# A nanobody against ribosomal protein bS6m

The target is small ribosomal subunit protein bS6m-like isoform X1 from Corticium candelabrum, possibly one domain of it.

Target sequence: MPAYQLCLIVRATNKQGVASVIRRTALAILERNCVLKEIENLGERDLPYRMRSHQEYFTRGRYVFLHFHGAPTLIHDLNDDLQLETDIIRYSILKTASQLAVGHSLSSILAKVAN

Starting nanobody: QVQLVESGGGLVQAGDSLRLSCAASGRTFSTLAMAWFRQAPGKEREFVAAISSSGRRTYYADSVRGRFTISKDNAKNTVNLRMNSLKSEDTAIYYCAASYVGSSNLDIEEAIVIYWGQGTQVTVSS

Predicted starting complex, target first:
């Protein structure tokens, strides 16, 4: 199965809101017979620019990475789910060759999700 | 999915030992990192201990290091917390938790916990 990295910028709300978004996303991946490998919580950070999402503007967000393996056909369904999440400022799903390669390009990945 | 059920809580005296157990049901227990959190009255839930999916790596909060031991039995789908030299400040509801984390980052933040148990009460009287 191909490996994927889902990069999230989550609205910096209360702890309950952040936990709920991460849990819903992880469960959505798991329900599609994907193998969830790792969740990385990179913490709350200033965004590189003011972002608009769902008619609100944001200057800070929480960066979260989910690493999983799954069939490419399931990615469409995941995109549909993520586009409806009002607590996700931005997201990007990247096909990866390995965890080490993704680690070396972390800054470029964060820039892509911010764009 | 995964269900977590804690047992072994109770009332003990300061200095006593107690062993908590968490039974997991579900197909993917061996891929989960497991942890214990606790919540004292009027306080936020706090991390206590974690163990990697393989069972080979552990991490402890400073307040319990040297007194508490976490262990994992993938064959029985259980995780245990042996609590020695209990103090009154250890009084709390103890929660079993599970997540997907790498073995090098076992300082598990509550926000990335995917599965929670219902909790078991531990009361330490002086």
């Amino acid at each position: 199965m191909p490996a994927y990295q889902l990069c999230l910028i989550v609205r910096a709300t209360n702890k309950q809101g952040v936990a709920s978004v991460i849990r819903r996303t992880a469960l959505a991946i798991l329900e599609r017979n994907c193998v969830l490998k790792e969740i990385e919580n990179l913490g709350e950070r200033d965004l590189p620019y003011r972002m608009r999402s769902h008619q609100e503007y944001f200057t800070r967000g929480r960066y979260v990475f989910l690493h999983f393996h799954g069939a490419p056909t399931l990615i469409h369904d995941l995109n549909d789910d993520l586009q409806l999440e009002t607590d996700i400022i931005r997201y990007s799903i990247l096909k990866t060759a390995s965890q080490l390669a993704v680690g070396h390009s972390l800054s470029s990945i964060l820039a892509k999700v911010a764009n | 999915q995964v269900q977590l059920v804690e047992s072994g809580g109770g009332l003990v005296q300061a200095g006593d030992s107690l062993r908590l157990s968490c039974a997991a049901s579900g197909r993917t227990f061996s891929t989960l990192a497991m942890a214990w959190f606790r919540q004292a009255p009027g306080k936020e839930r706090e991390f206590v201990a974690a163990i990697s999916s393989s069972g080979r790596r552990t991490y402890y909060a400073d307040s319990v290091r040297g007194r508490f031991t976490i262990s994992k039995d993938n064959a029985k789908n259980t995780v245990n917390l042996r609590m020695n030299s209990l103090k009154s400040e250890d009084t709390a509801i103890y929660y079993c938790a599970a997540s997907y984390v790498g073995s090098s980052n076992l300082d598990i933040e509550e926000a990335i916990v995917i599965y929670w148990g219902q909790g078991t009460q531990v009361t330490v009287s002086s």

Numbering runs sequentially along each chain, without an antibody scheme. Every structure and effect on binding described here comes from computation, not experiment.

The starting nanobody lays its CDR3 loop across a target helix and a neighbouring strand. The binder's Tyr100 rests on target Leu30 and Leu36 and forms a backbone-to-backbone hydrogen bond with Ile39. Its Ala111 meets target Ala19, Ile112 meets Ile39 and Asn41, and Ile114 lies against Arg23, Ala26, Leu27 and Ile39. Binder Glu109 hydrogen-bonds to target Asn41 and forms a salt bridge with Arg62, while framework Glu44 pairs with target Lys15.

Each step edits the binder and is compared with the reference, the best design so far.

## Step 1: Tyr100Phe, Ile114Pro, Tyr115Phe

The model suggests that these edits leave affinity far lower than before. No reliable pose emerges. Both phenylalanines keep a ring but lose a hydroxyl, at Tyr100 and at Tyr115, which only brushes target Leu27 and Leu30. Proline constrains the backbone where Ile114 lies against the helix. The effects cannot be separated.

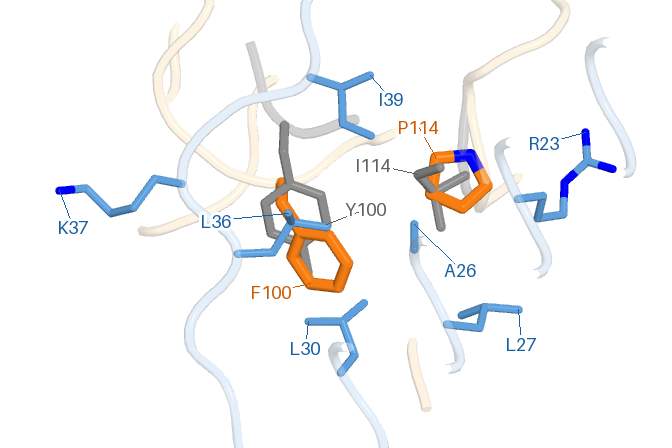
Tyr100Phe and Ile114Pro overlaid on the reference pose near target Arg23, Leu30 and Ile39, with old side chains gray, new ones orange and target residues blue. Only one of the repeated predictions is pictured each time, with dashes for its possible hydrogen bonds; the text goes by what most predictions agree on, which may be fewer bonds.

## Step 2: Ala111Tyr

Consider Ala111Tyr, which is predicted to improve binding. Alanine sits against target Ala19, whereas tyrosine finds no lasting contact, and the pose shifts. Binder Tyr100 now also packs against Ile39, and Asn105 meets target Asn41 and hydrogen-bonds to its backbone. Glu44 loses its salt bridge, and Glu109 trades Asn41 and Arg62 for Lys15. The benefit therefore seems indirect, arising from how the loop settles. This design becomes the reference.

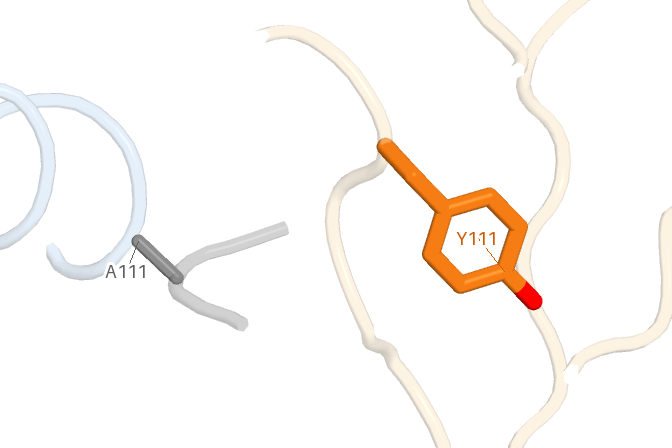
Ala111Tyr, with the old binder overlaid on the new pose and no target residue near enough to draw.

## Step 3: Glu110Ile, Ile112Met, Ile114Pro

With these edits in place, the binder is predicted to fall far short of the reference. Glu110 only grazes target Asn41, but Ile112 now rests on Ala19 and Ile22, and Ile114 packs against Arg23 and Ile39 while its backbone hydrogen-bonds to Arg23. The variant cannot be placed with confidence. Flexible methionine or rigid proline could each disturb this packing.

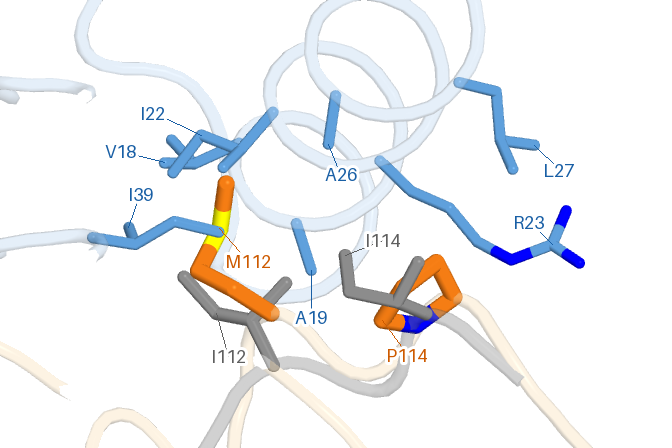
Ile112Met and Ile114Pro overlaid on the reference pose near target Ala19, Ile22 and Arg23.

## Step 4: Ile114Val

The model suggests that Ile114Val sharply lowers affinity. Valine keeps isoleucine's branching and lacks just one carbon, yet no dependable pose remains. Filling the space between target Arg23 and Ile39 may require the longer side chain.

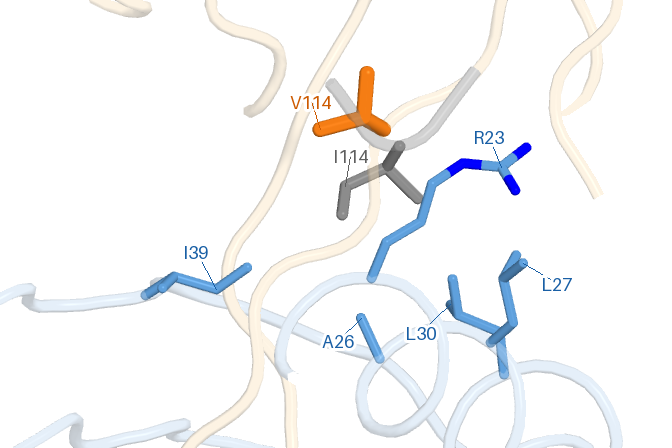
Ile114Val overlaid on the reference pose beside target Arg23, Leu27 and Ile39.

## Step 5: Tyr100Asn, Glu110Tyr, Ile114Leu

Consider this trio, which is expected to weaken binding greatly. Small, polar asparagine replaces a ring spanning target Leu30, Leu36, Glu38 and Ile39. Position 110 gains bulk, and leucine moves the branch point at 114. The pose becomes uncertain. Losing the ring is a plausible cause, though no edit is isolated.

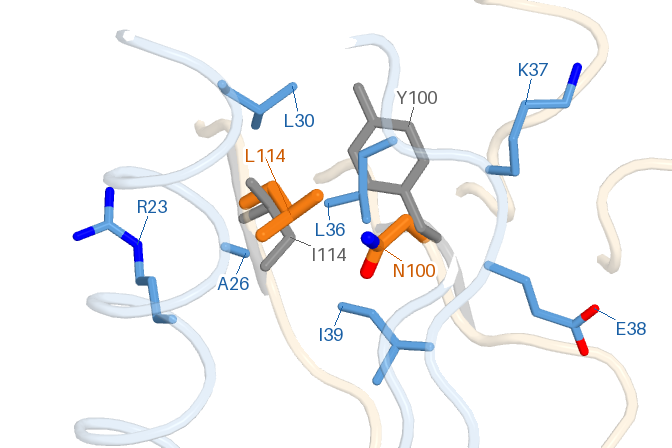
Tyr100Asn and Ile114Leu overlaid on the reference pose near target Arg23, Leu36 and Ile39.

## Step 6: Tyr100Arg, Ile108Tyr, Ile112Val

With these substitutions, the binder ranks far below the reference in predicted binding. Arginine brings charge to a largely nonpolar patch, valine shortens the reach toward target Ala19 and Ile22, and tyrosine enlarges a residue that only skims Lys15. Any of these could account for the lack of a credible pose.

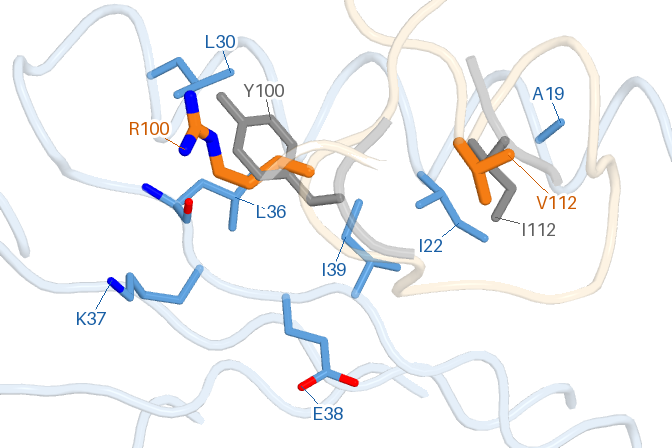
Tyr100Arg and Ile112Val overlaid on the reference pose near target Ala19, Ile22 and Leu36.

## Step 7: Tyr100Arg, Ile114Pro, Tyr115Arg

The model suggests that this combination leaves affinity much lower. It finds no convincing placement. Both arginines replace rings near target Leu30, a poor partner for a charge, and proline removes the isoleucine that meets Arg23 and Ile39. Their separate contributions are unknown.

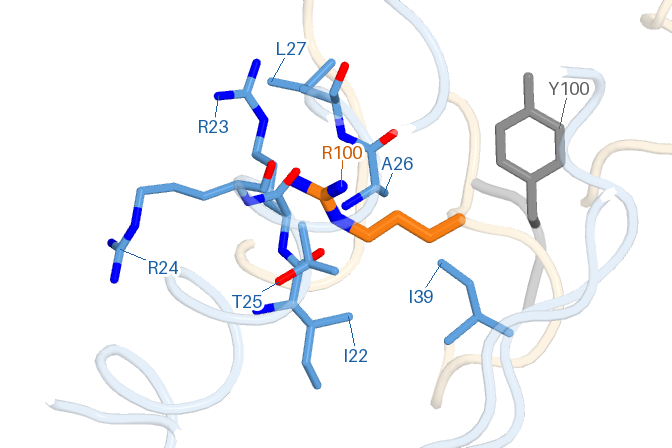
Tyr100Arg in an overlay on the reference pose, with target Ile22, Arg23, Leu27 and Ile39 among the residues drawn.

## Step 8: Tyr100Leu

Consider Tyr100Leu, which greatly worsens computed binding. Leucine is hydrophobic and can in principle make the same backbone hydrogen bond to target Ile39, yet the pose is no longer reliable. The broad tyrosine side chain probably matters for covering the surface from Leu30 to Glu38.

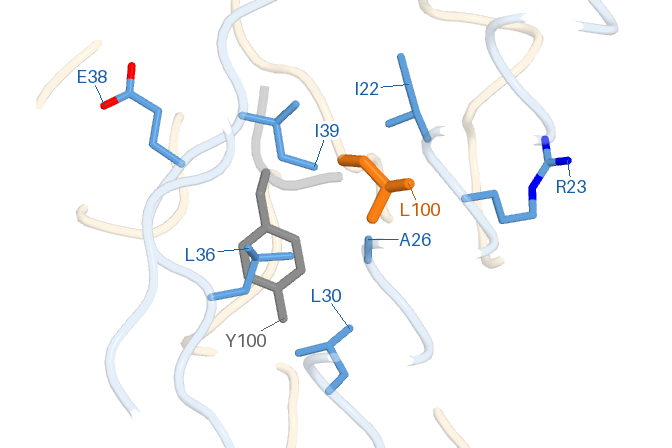
Tyr100Leu with target Leu30, Leu36, Glu38 and Ile39.

## Step 9: Val101Tyr

With Val101Tyr in place, the binder is expected to perform far worse than the reference. Valine makes only glancing contact with target Ile39, so lost packing hardly explains why no firm pose is found. A large ring might crowd the strand or displace the binder's adjacent Tyr100.

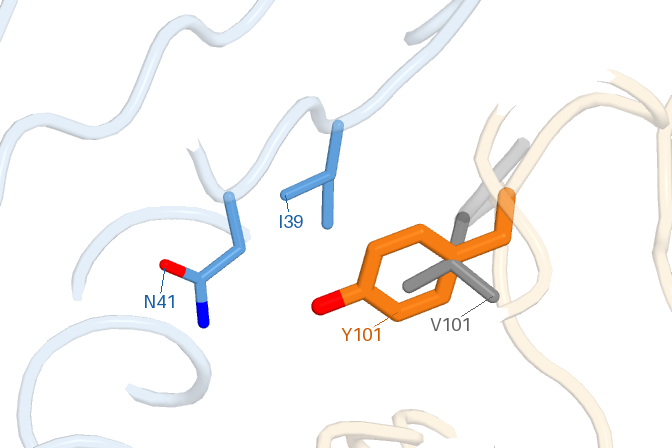
Val101Tyr beside target Ile39 and Asn41.

## Step 10: Ile114Ala

The model suggests that Ile114Ala cuts affinity steeply. A methyl group offers little to target Arg23 and Ile39, and the variant has no trustworthy pose. As with valine, the likely problem is too little nonpolar bulk.

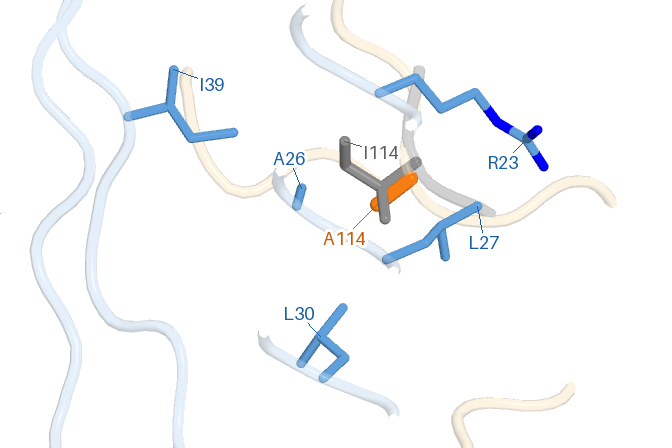
Ile114Ala overlaid on the reference pose near target Arg23, Ala26 and Ile39.

## Step 11: Tyr115Trp

Consider Tyr115Trp, which is predicted to make binding much weaker. Tyrosine just brushes target Leu30, while tryptophan packs against it, but in a different pose. The larger ring may win this local contact at the expense of the overall fit.

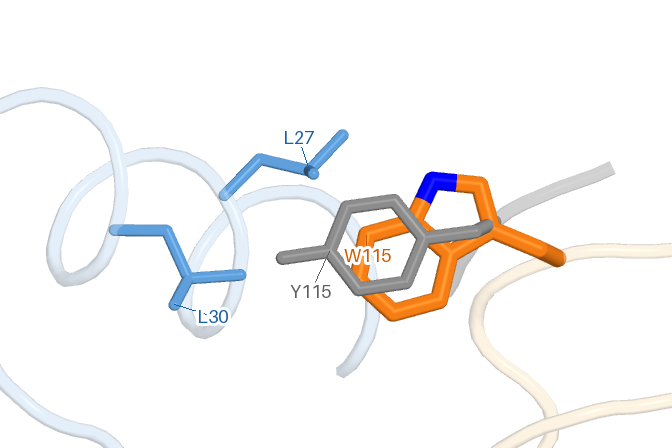
Tyr115Trp beside target Leu27 and Leu30.

## Step 12: Thr31Gln, Glu109Gly, Glu110Pro

With these edits, the binder trails the reference by a wide computed margin. Thr31, in CDR1, has no persistent target contact. Glycine removes Glu109's salt bridge to target Lys15 and loosens the backbone, while proline stiffens the next position, near Asn41. Lost charge pairing or a reshaped loop could explain the unresolved pose.

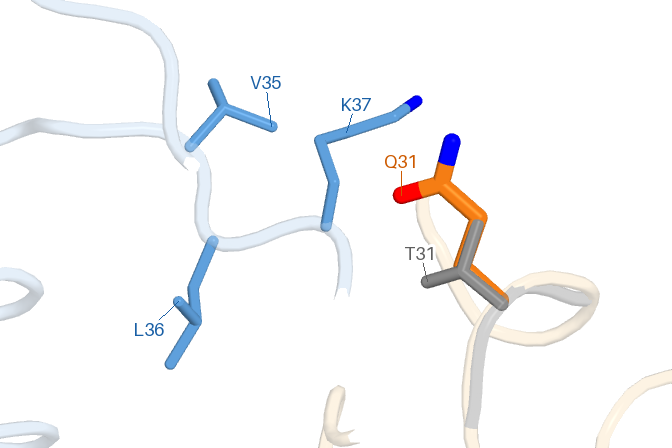
Thr31Gln overlaid on the reference pose near target Val35, Leu36 and Lys37.

## Step 13: Ile112Thr

The model suggests that Ile112Thr leaves affinity far below that of the reference. No secure pose results. Threonine is branched like isoleucine but smaller and polar, which probably suits the nonpolar surface of target Ala19 and Ile22 poorly.

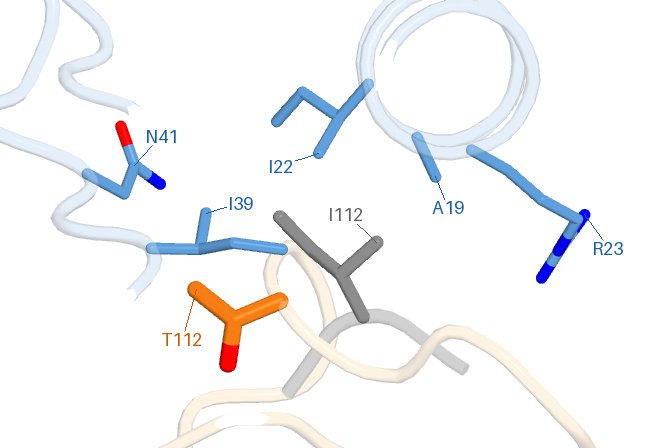
Ile112Thr among target Ala19, Ile22 and Ile39.

## Step 14: Arg57Gly, Ser99Thr, Tyr111Glu

Consider these edits, which together improve predicted binding. Position 57, in CDR2, makes no sustained contact before or after, and Thr99 gains a light touch on target Ile39. Unlike tyrosine, Glu111 packs against target Lys15 and Ala19. Its negative charge may suit the lysine, although no salt bridge is seen.

The pose shifts again. Binder Asn105 leaves Asn41 to hydrogen-bond with Glu38, Glu109 gives up Lys15 for a hydrogen bond to Asn41, and Ile112 returns to Ile39. No single edit can claim the gain, and all three enter the new reference.

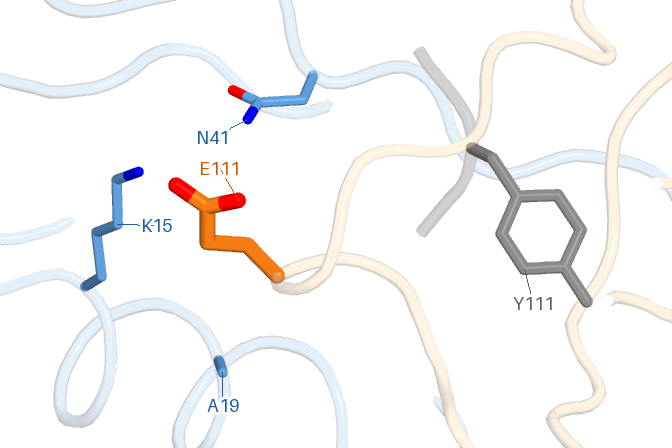
Tyr111Glu with target Lys15, Ala19 and Asn41, the old binder overlaid on the new pose.

## Step 15: Tyr100Val

With Tyr100Val in place, the binder is predicted to lag far behind the reference. Its placement becomes doubtful. Like leucine, valine presumably cannot cover target Leu30, Leu36, Glu38 and Ile39 as tyrosine does.

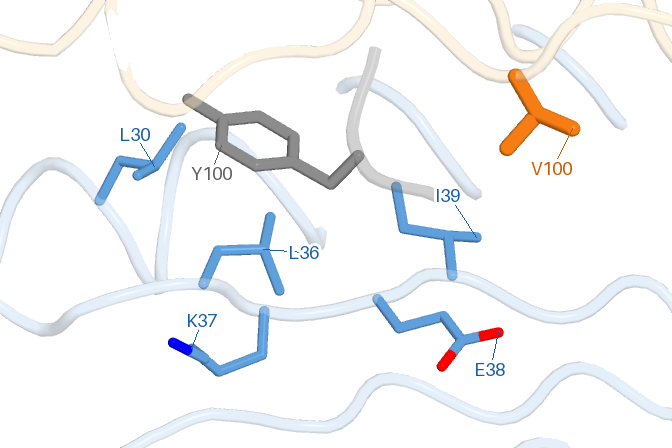
Tyr100Val overlaid on the reference pose near target Leu30, Leu36, Glu38 and Ile39.

## The resulting design

The best design comes from step 14 and differs from the start by Arg57Gly, Ser99Thr and Ala111Glu. It is predicted to bind far better than the starting nanobody, with a confidently modelled interface.

Final sequence: QVQLVESGGGLVQAGDSLRLSCAASGRTFSTLAMAWFRQAPGKEREFVAAISSSGRGTYYADSVRGRFTISKDNAKNTVNLRMNSLKSEDTAIYYCAATYVGSSNLDIEEEIVIYWGQGTQVTVSS

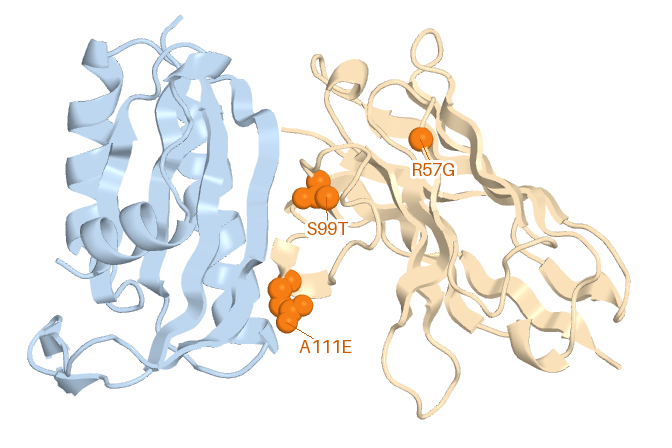
The whole final complex, with the target pale blue, the binder pale orange and side chains that differ from the start as orange spheres.

## What this target wants

The predictions favor a CDR3 that covers the nonpolar surface between helix and strand, centred on target Ile39. In the binder, that means tyrosine at 100, with its broad ring and backbone bond to the strand, and full-length isoleucines at 112, on Ile39, and 114, against Arg23, Ala26, Leu27 and Ile39. Tyr115 adds packing on Leu27.

Around this core, the favored design uses polar side chains: binder Asn105 for target Glu38, Glu109 for Asn41, and Glu111 beside Lys15, though their individual worth is untested.

The predictions argue against smaller aliphatic residues at 100 or 114, a small polar one at 112, and extra bulk at 101 or 115. Prolines at 110 or 114 and arginines at 100 or 115 also appear only in much poorer designs, but always alongside other edits.